# Side-chain recognition between a minibinder and CcmA

The target was the bacterial cell shape determination protein CcmA: MAKNEVVPQINEVNRIAGGTELRGTLITTSDIRIDGFFEGKIQTRGKVVIGENAQFIGDLFCGSADIWGKMEGNLVTGHQAGFKSKAKFEGALQCNRISIEEGAHFNGTCRMITEAEYAEMIEKYNSSARKTK

The starting design was a 79-residue minibinder: GEPVYIFIFDEDDYAYMVVPPGQEENLEITFDEDTGTLTIDEVNEVPVEFTIRNIESEEELERVLRKYPRNAKVFRRRR

Predicted starting complex, target first:
Amino acid sequence: MAKNEVVPQINEVNRIAGGTELRGTLITTSDIRIDGFFEGKIQTRGKVVIGENAQFIGDLFCGSADIWGKMEGNLVTGHQAGFKSKAKFEGALQCNRISIEEGAHFNGTCRMITEAEYAEMIEKYNSSARKTK
Amino acid sequence: GEPVYIFIFDEDDYAYMVVPPGQEENLEITFDEDTGTLTIDEVNEVPVEFTIRNIESEEELERVLRKYPRNAKVFRRRR
């Protein structure tokens, strides 16, 4: 038996395919992969991947993020944010670990936060959103 | 002045990072010279706000160095 490895549990994934344009709010607990265009708000405790040919504009709250494509706006993670070699980021980043590969274009402000601070931000944001309807 | 970190990847391919004075100890900044990867970790549970910008010309880099003449630290990608 060649399989003594622990098989990672695969979370449910919401995927926005290339050629798709979405505008609005997506709130989920799953991992998300964006290969198209998204403008608005995303909130998940899962991992978000912005694909190489994708574009995100707006507010992104997630457990961690891998940015391969273009993002403009606010990125807030509970853990890490990684920017791959073709990434283009402009805006504000809050996380506890940043990784920027050679080739990435990163222009923005950064604030290092803790996991506890992230949790507080998420709770406050959710309370505001429900009250405003 | 303000501590500045300059990362040189190639001709006309730079980045710089500006950190508030006295806050350097609350960040762990690692530059992998073999891959050109910049990693920044939170340390000591102290929030630190800083900026990062890419620079695409030597002229821009020179302007940054004149604005922050005293404390620039330079890291260079190995080729």
């Amino acid at each position: 038996m060649a399989k003594n490895e622990v098989v990672p549990q695969i979370n449910e994934v919401n995927r926005i395919a290339g050629g798709t344009e979405l505008r609005g709010t997506l709130i989920t607990t799953s991992d998300i992969r964006i290969d198209g265009f998204f403008e608005g708000k995303i909130q998940t405790r899962g991992k978000v991947v912005i694909g190489e040919n994708a574009q995100f504009i707006g507010d992104l709250f997630c457990g961690s993020a891998d940015i391969w494509g273009k993002m403009e706006g606010n990125l807030v993670t509970g853990h890490q944010a990684g920017f791959k070699s073709k990434a283009k980021f402009e805006g504000a980043l809050q996380c506890n670990r940043i990784s920027i590969e050679e080739g990435a274009h990163f222009n923005g402000t950064c604030r290092m936060i803790t996991e506890a601070e992230y949790a507080e931000m998420i709770e406050k944001y959710n309370s505001s959103a429900r009250k405003t309807k | 002045g303000e501590p500045v970190y300059i990362f040189i990847f190639d001709e006309d391919d730079y980045a710089y990072m500006v950190v508030p004075p006295g806050q350097e100890e609350n960040l762990e900044i690692t530059f992998d010279e073999d891959t050109g990867t910049l990693t920044i970790d939170e340390v000591n549970e102290v929030p630190v706000e800083f900026t990062i910008r890419n620079i695409e010309s030597e002229e821009e880099l020179e302007r940054v160095l004149r604005k922050y003449p005293r404390n620039a630290k330079v890291f260079r990608r190995r080729r």

The site ran from about Asn96 to Thr114 of CcmA. Throughout, residues numbered 96 or above are the target's, and lower numbers are the binder's. Binder strand 4 formed backbone hydrogen bonds along Asn96 to Glu102, while strand 5 and the loop before it followed Phe106 to Met112. The target offered nonpolar side chains at Ile98, Ile100, Phe106, Cys110 and Met112, and charged ones at Arg97, Glu101, Glu102 and Arg111.

All structures and binding effects described here were computed from modelled interfaces, and none was measured. Each mutant was made from, and compared with, the best design so far, called the reference.

## 1. p.Phe50Tyr and p.Ile52Val

The mutant carrying p.Phe50Tyr and p.Ile52Val ranked far lower than the starting design, which remained the reference. On strand 5, Phe50 had rested against Ile98, Cys110 and Met112, and Ile52 against Phe106 and Cys110. The mutant could not be placed reliably on the target. Adding a hydroxyl and removing a methyl group may both have spoiled this nonpolar fit.

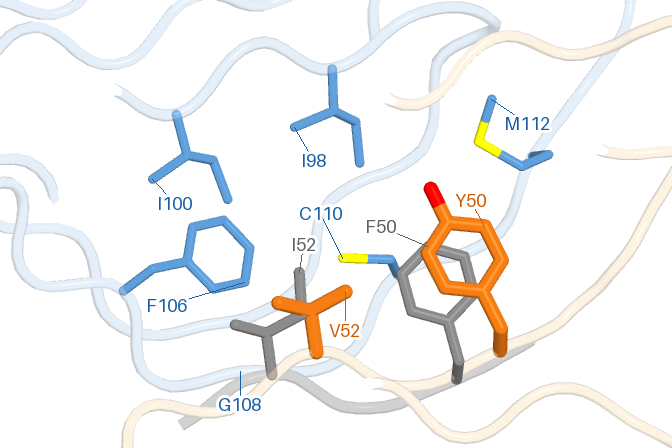
Mutations p.Phe50Tyr and p.Ile52Val near Ile98, Phe106, Cys110 and Met112, with old side chains gray, new ones orange and target residues blue. Only one of the repeated predictions is pictured each time, with dashes for its possible hydrogen bonds; a bond that most other predictions lack is treated as absent in the text.

## 2. p.Val48Ile and p.Phe50Leu

Together, p.Val48Ile and p.Phe50Leu were predicted to be severely damaging. The backbone of loop residue Val48 had bonded to Met112, next to the patch covered by Phe50, but no dependable complex emerged for the mutant. Both replacements were nonpolar, suggesting that shape mattered here as well as hydrophobicity.

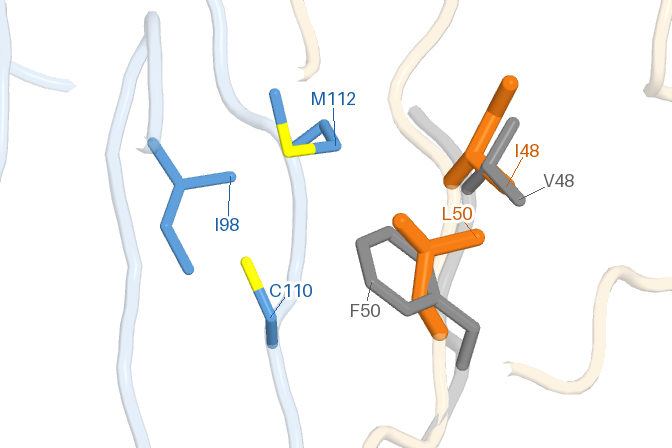
Mutations p.Phe50Leu and p.Val48Ile with target Ile98, Cys110 and Met112.

## 3. p.Glu49Ala and p.Phe50Asn

The predicted effect of p.Glu49Ala with p.Phe50Asn was strongly negative. Glu49 had only grazed Cys110 and Arg111, whereas Phe50 had been closely engaged. The mutant's position on the target was uncertain. Replacing an aromatic ring with a small polar amide seemed the likelier cause, although the mutations were not separated.

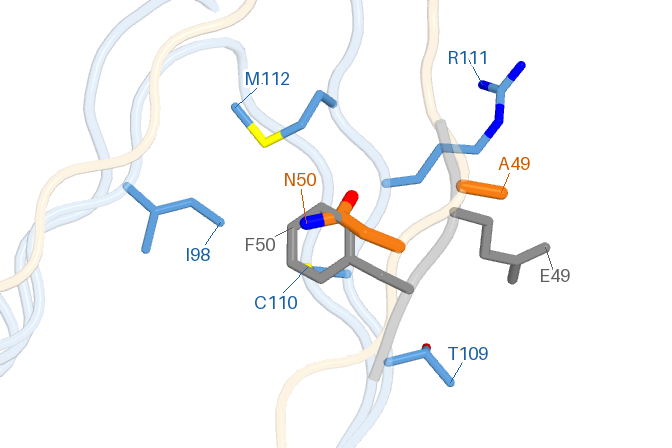
Mutations p.Phe50Asn and p.Glu49Ala with target Ile98, Cys110, Arg111 and Met112.

## 4. p.Glu45Asp and p.Glu56Arg

The loop mutations p.Glu45Asp and p.Glu56Arg were predicted to be tolerated, but brought no gain and were not kept. The shorter Asp45 retained little of the glutamate's contact with Thr114. Arg56 lost the hydrogen bond to His105 and merely skimmed Gly103 to His105. Neither original contact appeared essential.

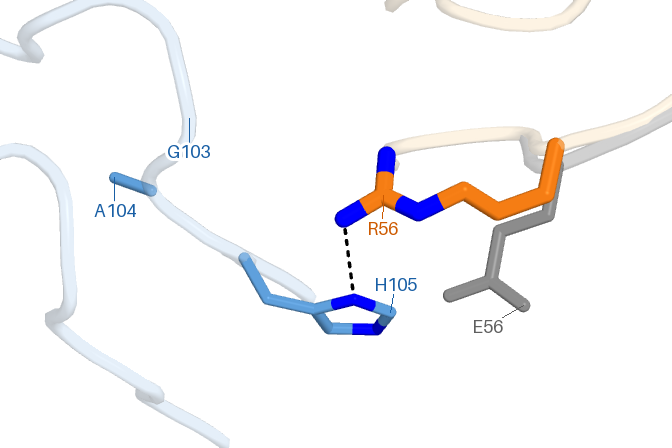
Mutation p.Glu56Arg beside target Gly103, Ala104 and His105.

## 5. p.Val48Asn and p.Ile52Tyr

With p.Val48Asn and p.Ile52Tyr, the design ranked about level with the reference, which stayed in place. Asn48 preserved the backbone bond to Met112 and also leaned against that residue. Tyr52 kept its contact with Phe106 and its backbone bond to Gly108, while exchanging Cys110 for Ile100. The new packing may have offset losses elsewhere, including the Ile40 contact with Met112 and the backbone pairing of Asn54 with Phe106.

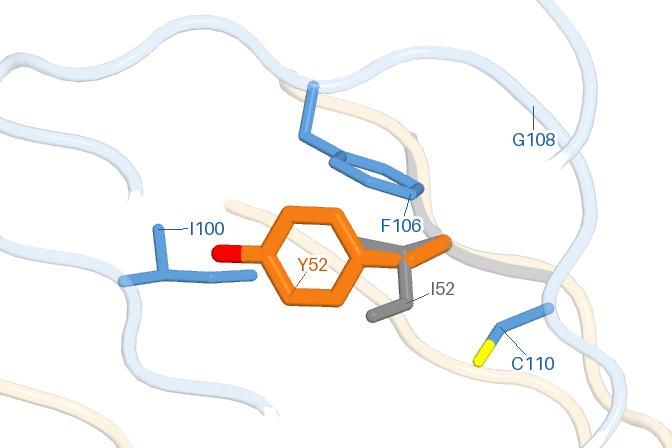
Mutation p.Ile52Tyr among target Ile100, Phe106, Gly108 and Cys110.

## 6. p.Ile40Lys and p.Glu56Ile

The combination of p.Ile40Lys and p.Glu56Ile underperformed badly in silico. Ile40, on strand 4, had nestled against Ile98 and Met112, and Glu56 had hydrogen-bonded to His105. No credible bound arrangement was found after the change. Burying a charge is costly, so lysine was the more plausible culprit, especially as mutant 4 had tolerated losing the His105 bond.

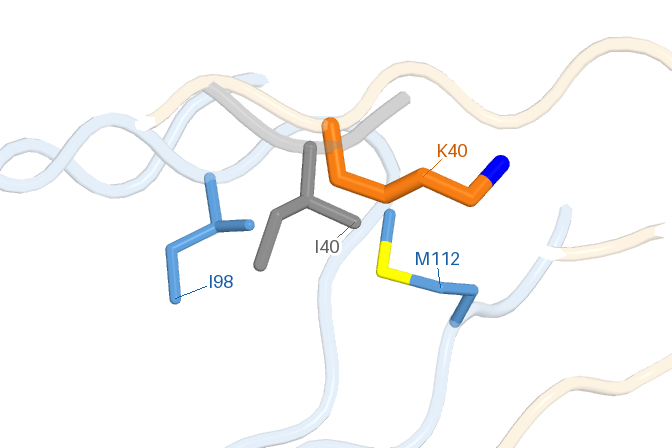
Mutation p.Ile40Lys with target Ile98 and Met112.

## 7. p.Asp41Tyr and p.Asn54Thr

Introducing p.Asp41Tyr and p.Asn54Thr gave a mutant that ranked far lower. Tyr41 still lay against Arg97 but could not reproduce the aspartate's salt bridge. Thr54 kept hydrogen bonds to Phe106 but lost those that Asn54 had made to Ala104 and Asn107. Elsewhere, Asp10 approached the similarly charged Glu102. Any of these changes could have contributed, and a new salt bridge between Glu49 and Arg111 evidently did not compensate.

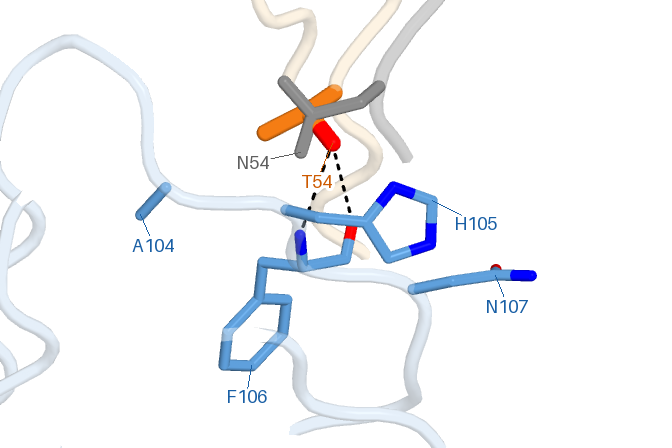
Mutation p.Asn54Thr alongside target Ala104, His105, Phe106 and Asn107.

## 8. p.Arg77Lys and p.Arg79Lys

The predicted effect of p.Arg77Lys and p.Arg79Lys was neutral, leaving the reference unchanged. Both arginines, at the binder's C-terminal end, had formed salt bridges with Glu102. Lys77 maintained its bridge, while Lys79 had no lasting contact with the target. A positive partner at position 77 was apparently sufficient in this setting.

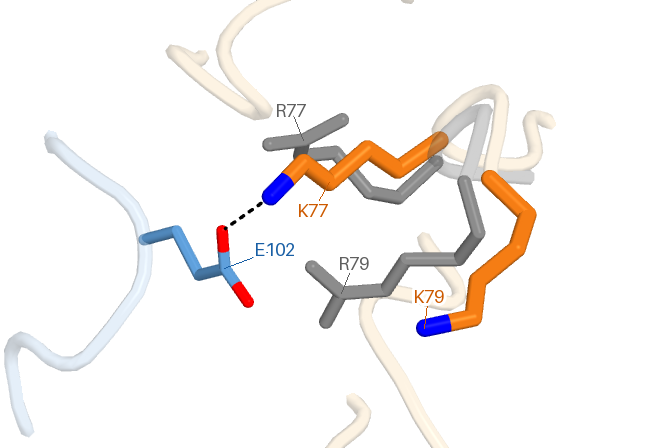
Mutations p.Arg77Lys and p.Arg79Lys with target Glu102.

## 9. p.Asp41Asn and p.Arg53Ile

Pairing p.Asp41Asn with p.Arg53Ile was predicted to be highly damaging. Asp41 had been salt-bridged to Arg97, whereas Arg53 had only brushed Phe106 and Asn107. The mutant yielded no trustworthy binding geometry. Asparagine resembles aspartate but lacks its charge, so this result, like mutant 7, pointed toward the Arg97 bridge without excluding a role for Arg53.

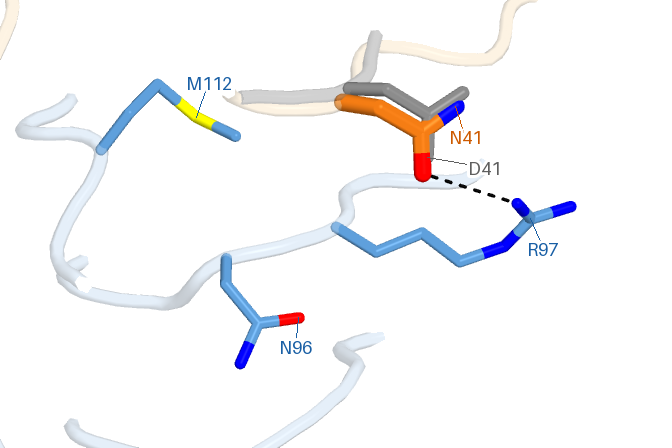
Mutation p.Asp41Asn with target Asn96, Arg97 and Met112.

## 10. p.Glu49Gln and p.Arg79Gln

The mutant bearing p.Glu49Gln and p.Arg79Gln ranked lower. Position 49 remained in marginal contact with Cys110 and Arg111, and Gln79 gave up the salt bridge to Glu102. Mutant 8 had lost that bridge without penalty, so the contacts alone did not explain the decline.

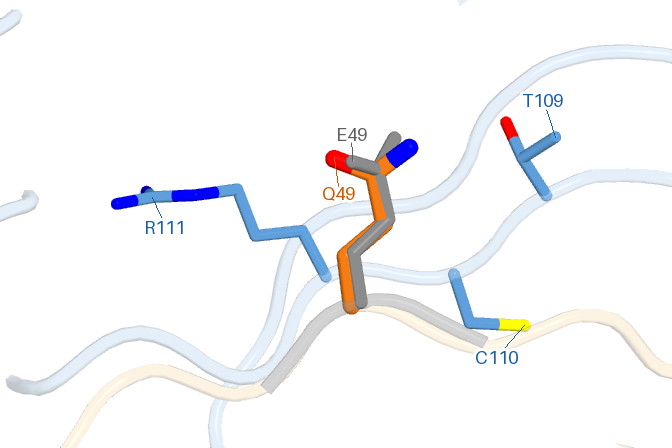
Mutation p.Glu49Gln near target Thr109, Cys110 and Arg111.

## 11. p.Asp41Gly and p.Ile52Ala

For p.Asp41Gly with p.Ile52Ala, the predicted effect was large and negative. The mutations removed the carboxylate that had paired with Arg97 and most of the side chain that had met Phe106 and Cys110. The complex could no longer be modelled with confidence. Both contact strands were probably compromised, and glycine may also have made strand 4 more flexible.

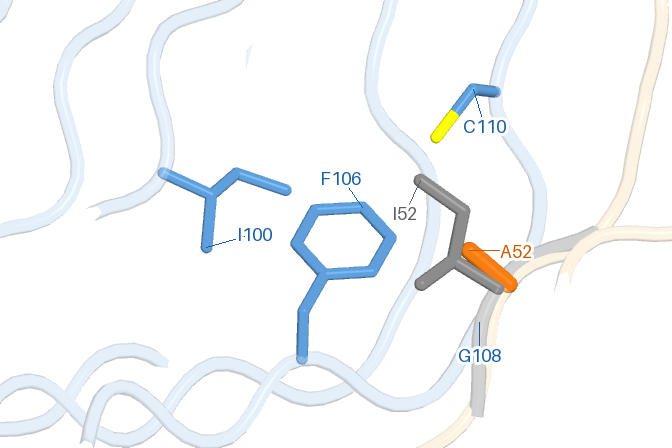
Mutation p.Ile52Ala with target Ile100, Phe106, Gly108 and Cys110.

## 12. p.Phe9Pro and p.Val48Gly

The design with p.Phe9Pro and p.Val48Gly underperformed the reference in silico. On strand 1, Pro9 scarcely reached Glu102, against which the phenylalanine had lain. Gly48 lost the backbone bond to Met112 and only grazed Cys110 and Arg111. Proline interrupts strand hydrogen bonding and glycine loosens a chain, so either could have disturbed the backbone.

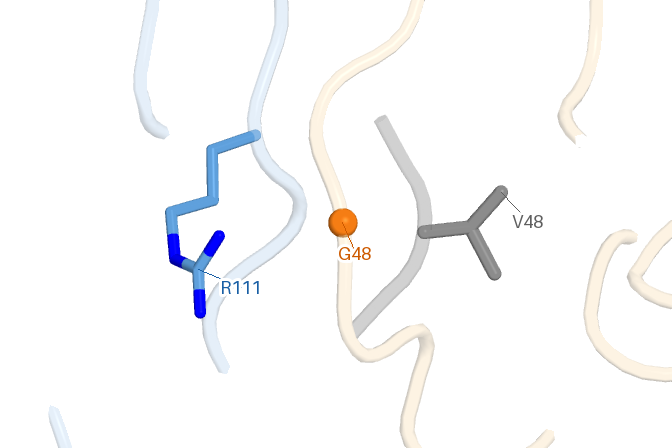
Mutation p.Val48Gly near target Arg111, with the old binder superimposed on the new pose.

## 13. p.Thr37Arg and p.Glu42Pro

The strand 4 mutations p.Thr37Arg and p.Glu42Pro were predicted to be advantageous, and this mutant became the reference. Thr37 had made only glancing contact with Ser99 to Glu101, whereas the longer Arg37 lay against Glu101 and formed a salt bridge with it. Pro42 stayed against Met112 but lost the backbone bond to Asn96, consistent with proline's lack of an amide hydrogen. The backbone bond from Gly36 to Glu102 also disappeared, while Glu56 gained packing against His105. The new charge pair was a plausible source of the gain, but neither mutation was tested alone.

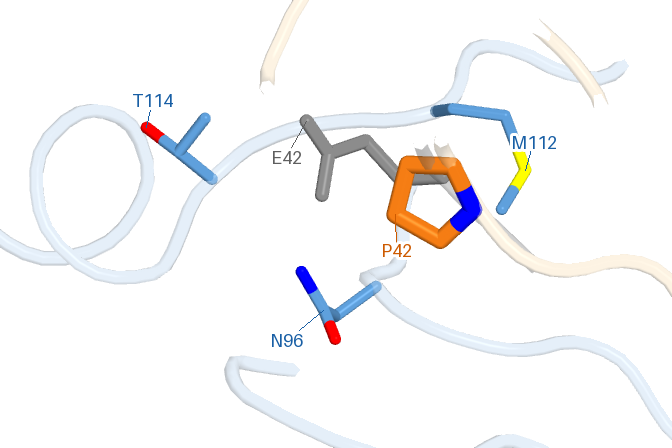
Mutation p.Glu42Pro with target Asn96, Met112 and Thr114.

## 14. p.Phe50Val and p.Glu56Leu

Adding p.Phe50Val and p.Glu56Leu produced a design that ranked far lower than the new reference. Val50 kept its backbone bond and packing with Cys110 but no longer reached Ile98 or Met112. Leu56 lost the hydrogen bond to His105, a loss tolerated in mutant 4. This suggested that strand pairing at position 50 was insufficient without a side chain able to span the nonpolar patch.

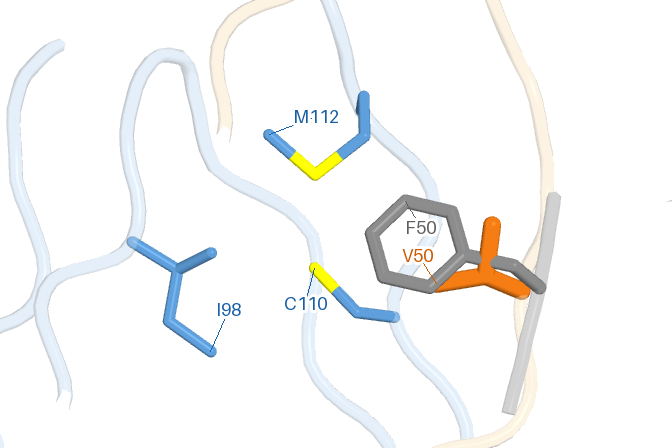
Mutation p.Phe50Val with target Ile98, Cys110 and Met112.

## 15. p.Pro42Glu and p.Val48Asp

The reversion p.Pro42Glu, combined with p.Val48Asp, had a negative predicted effect. Glu42 touched Met112 as proline had, without recovering the bond to Asn96. Asp48 lost the backbone bond to Met112, and Ile40 also parted from that residue. Since the similarly sized Asn48 had preserved the bond, the added charge may have displaced the loop, though the reversion could also have contributed.

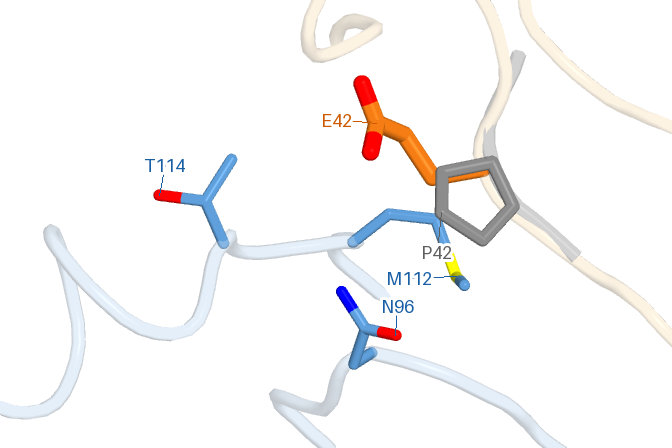
Mutation p.Pro42Glu with target Asn96, Met112 and Thr114.

## 16. p.Ala15Leu and p.Glu45Asp

Carrying p.Ala15Leu and p.Glu45Asp, the mutant outperformed the reference in silico and replaced it. Ala15, on strand 2, had made no persistent target contact, but Leu15 lightly touched Ile100, Ala104 and Phe106, and Ile52 now met Ile100 as well. Asp45 maintained the contact with Thr114. Asn54 lost its bond to Ala104, and Glu56 its packing against His105. Leucine may have filled out the edge of the nonpolar cluster. The neutral result of mutant 4, which included p.Glu45Asp, fitted that reading without proving it.

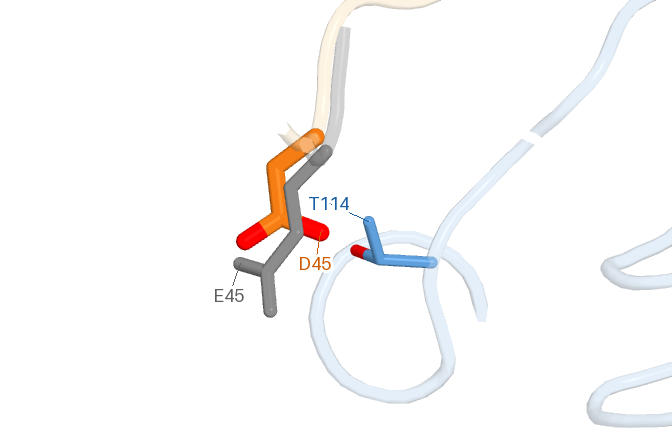
Mutation p.Glu45Asp beside target Thr114.

## 17. p.Pro42His and p.Glu49Gln

The mutations p.Pro42His and p.Glu49Gln left the ranking essentially unchanged and were not adopted. In this reference, Pro42 lay against Asn96 and Met112. His42 kept those contacts, restored the backbone bond to Asn96, and both touched Ile113 and hydrogen-bonded to its backbone. Gln49 largely withdrew from Arg111, against which Glu49 had rested. The two effects may have cancelled, or both may have been small.

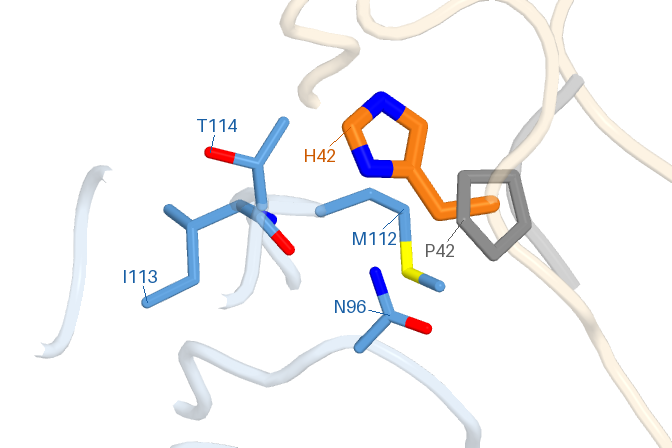
Mutation p.Pro42His with target Asn96, Met112, Ile113 and Thr114.

## The resulting design and the target's preferences

The best design overall was mutant 16: GEPVYIFIFDEDDYLYMVVPPGQEENLEITFDEDTGRLTIDPVNDVPVEFTIRNIESEEELERVLRKYPRNAKVFRRRR

It carried p.Ala15Leu, p.Thr37Arg, p.Glu42Pro and p.Glu45Asp. It ranked far higher than the starting design, and its interface was predicted with confidence.

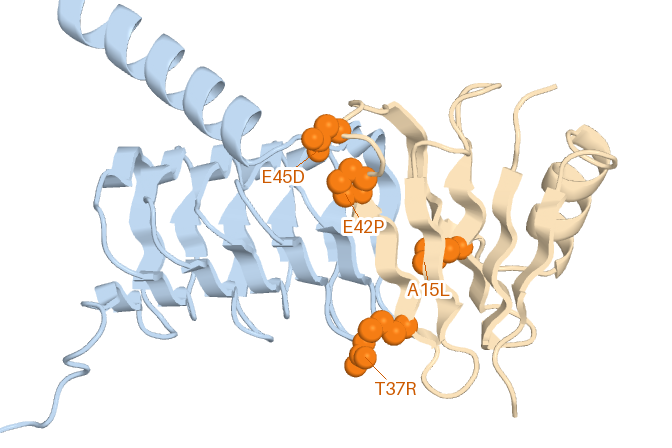
The whole final complex, with the target pale blue, the binder pale orange and side chains that differ from the start shown as orange spheres.

The predictions favored a binder whose strands 4 and 5 paired with the target backbone around a nonpolar core of Leu38, Ile40, Phe50 and Ile52. Because mutations came in pairs, the preferences at single positions remained inferences. Position 50 appeared to need phenylalanine across Ile98, Cys110 and Met112, since every mutant with tyrosine, leucine, asparagine or valine there ranked far lower. Position 52 accepted bulky isoleucine or tyrosine, and leucine at 15 seemed to suit the core's edge. At 48, valine or asparagine preserved the backbone bond to Met112.

Around that core, the predictions favored complementary charges: Asp41 facing Arg97, Arg37 facing Glu101, and arginine or lysine at 77 facing Glu102. They also supported keeping Asn54 for its hydrogen bonds, while positions 42 and 45 allowed some variety. The changes to avoid, on this computed evidence, were replacing Phe50, shrinking Ile52, putting a charge at 40, removing the charge at 41, and placing glycine or aspartate at 48.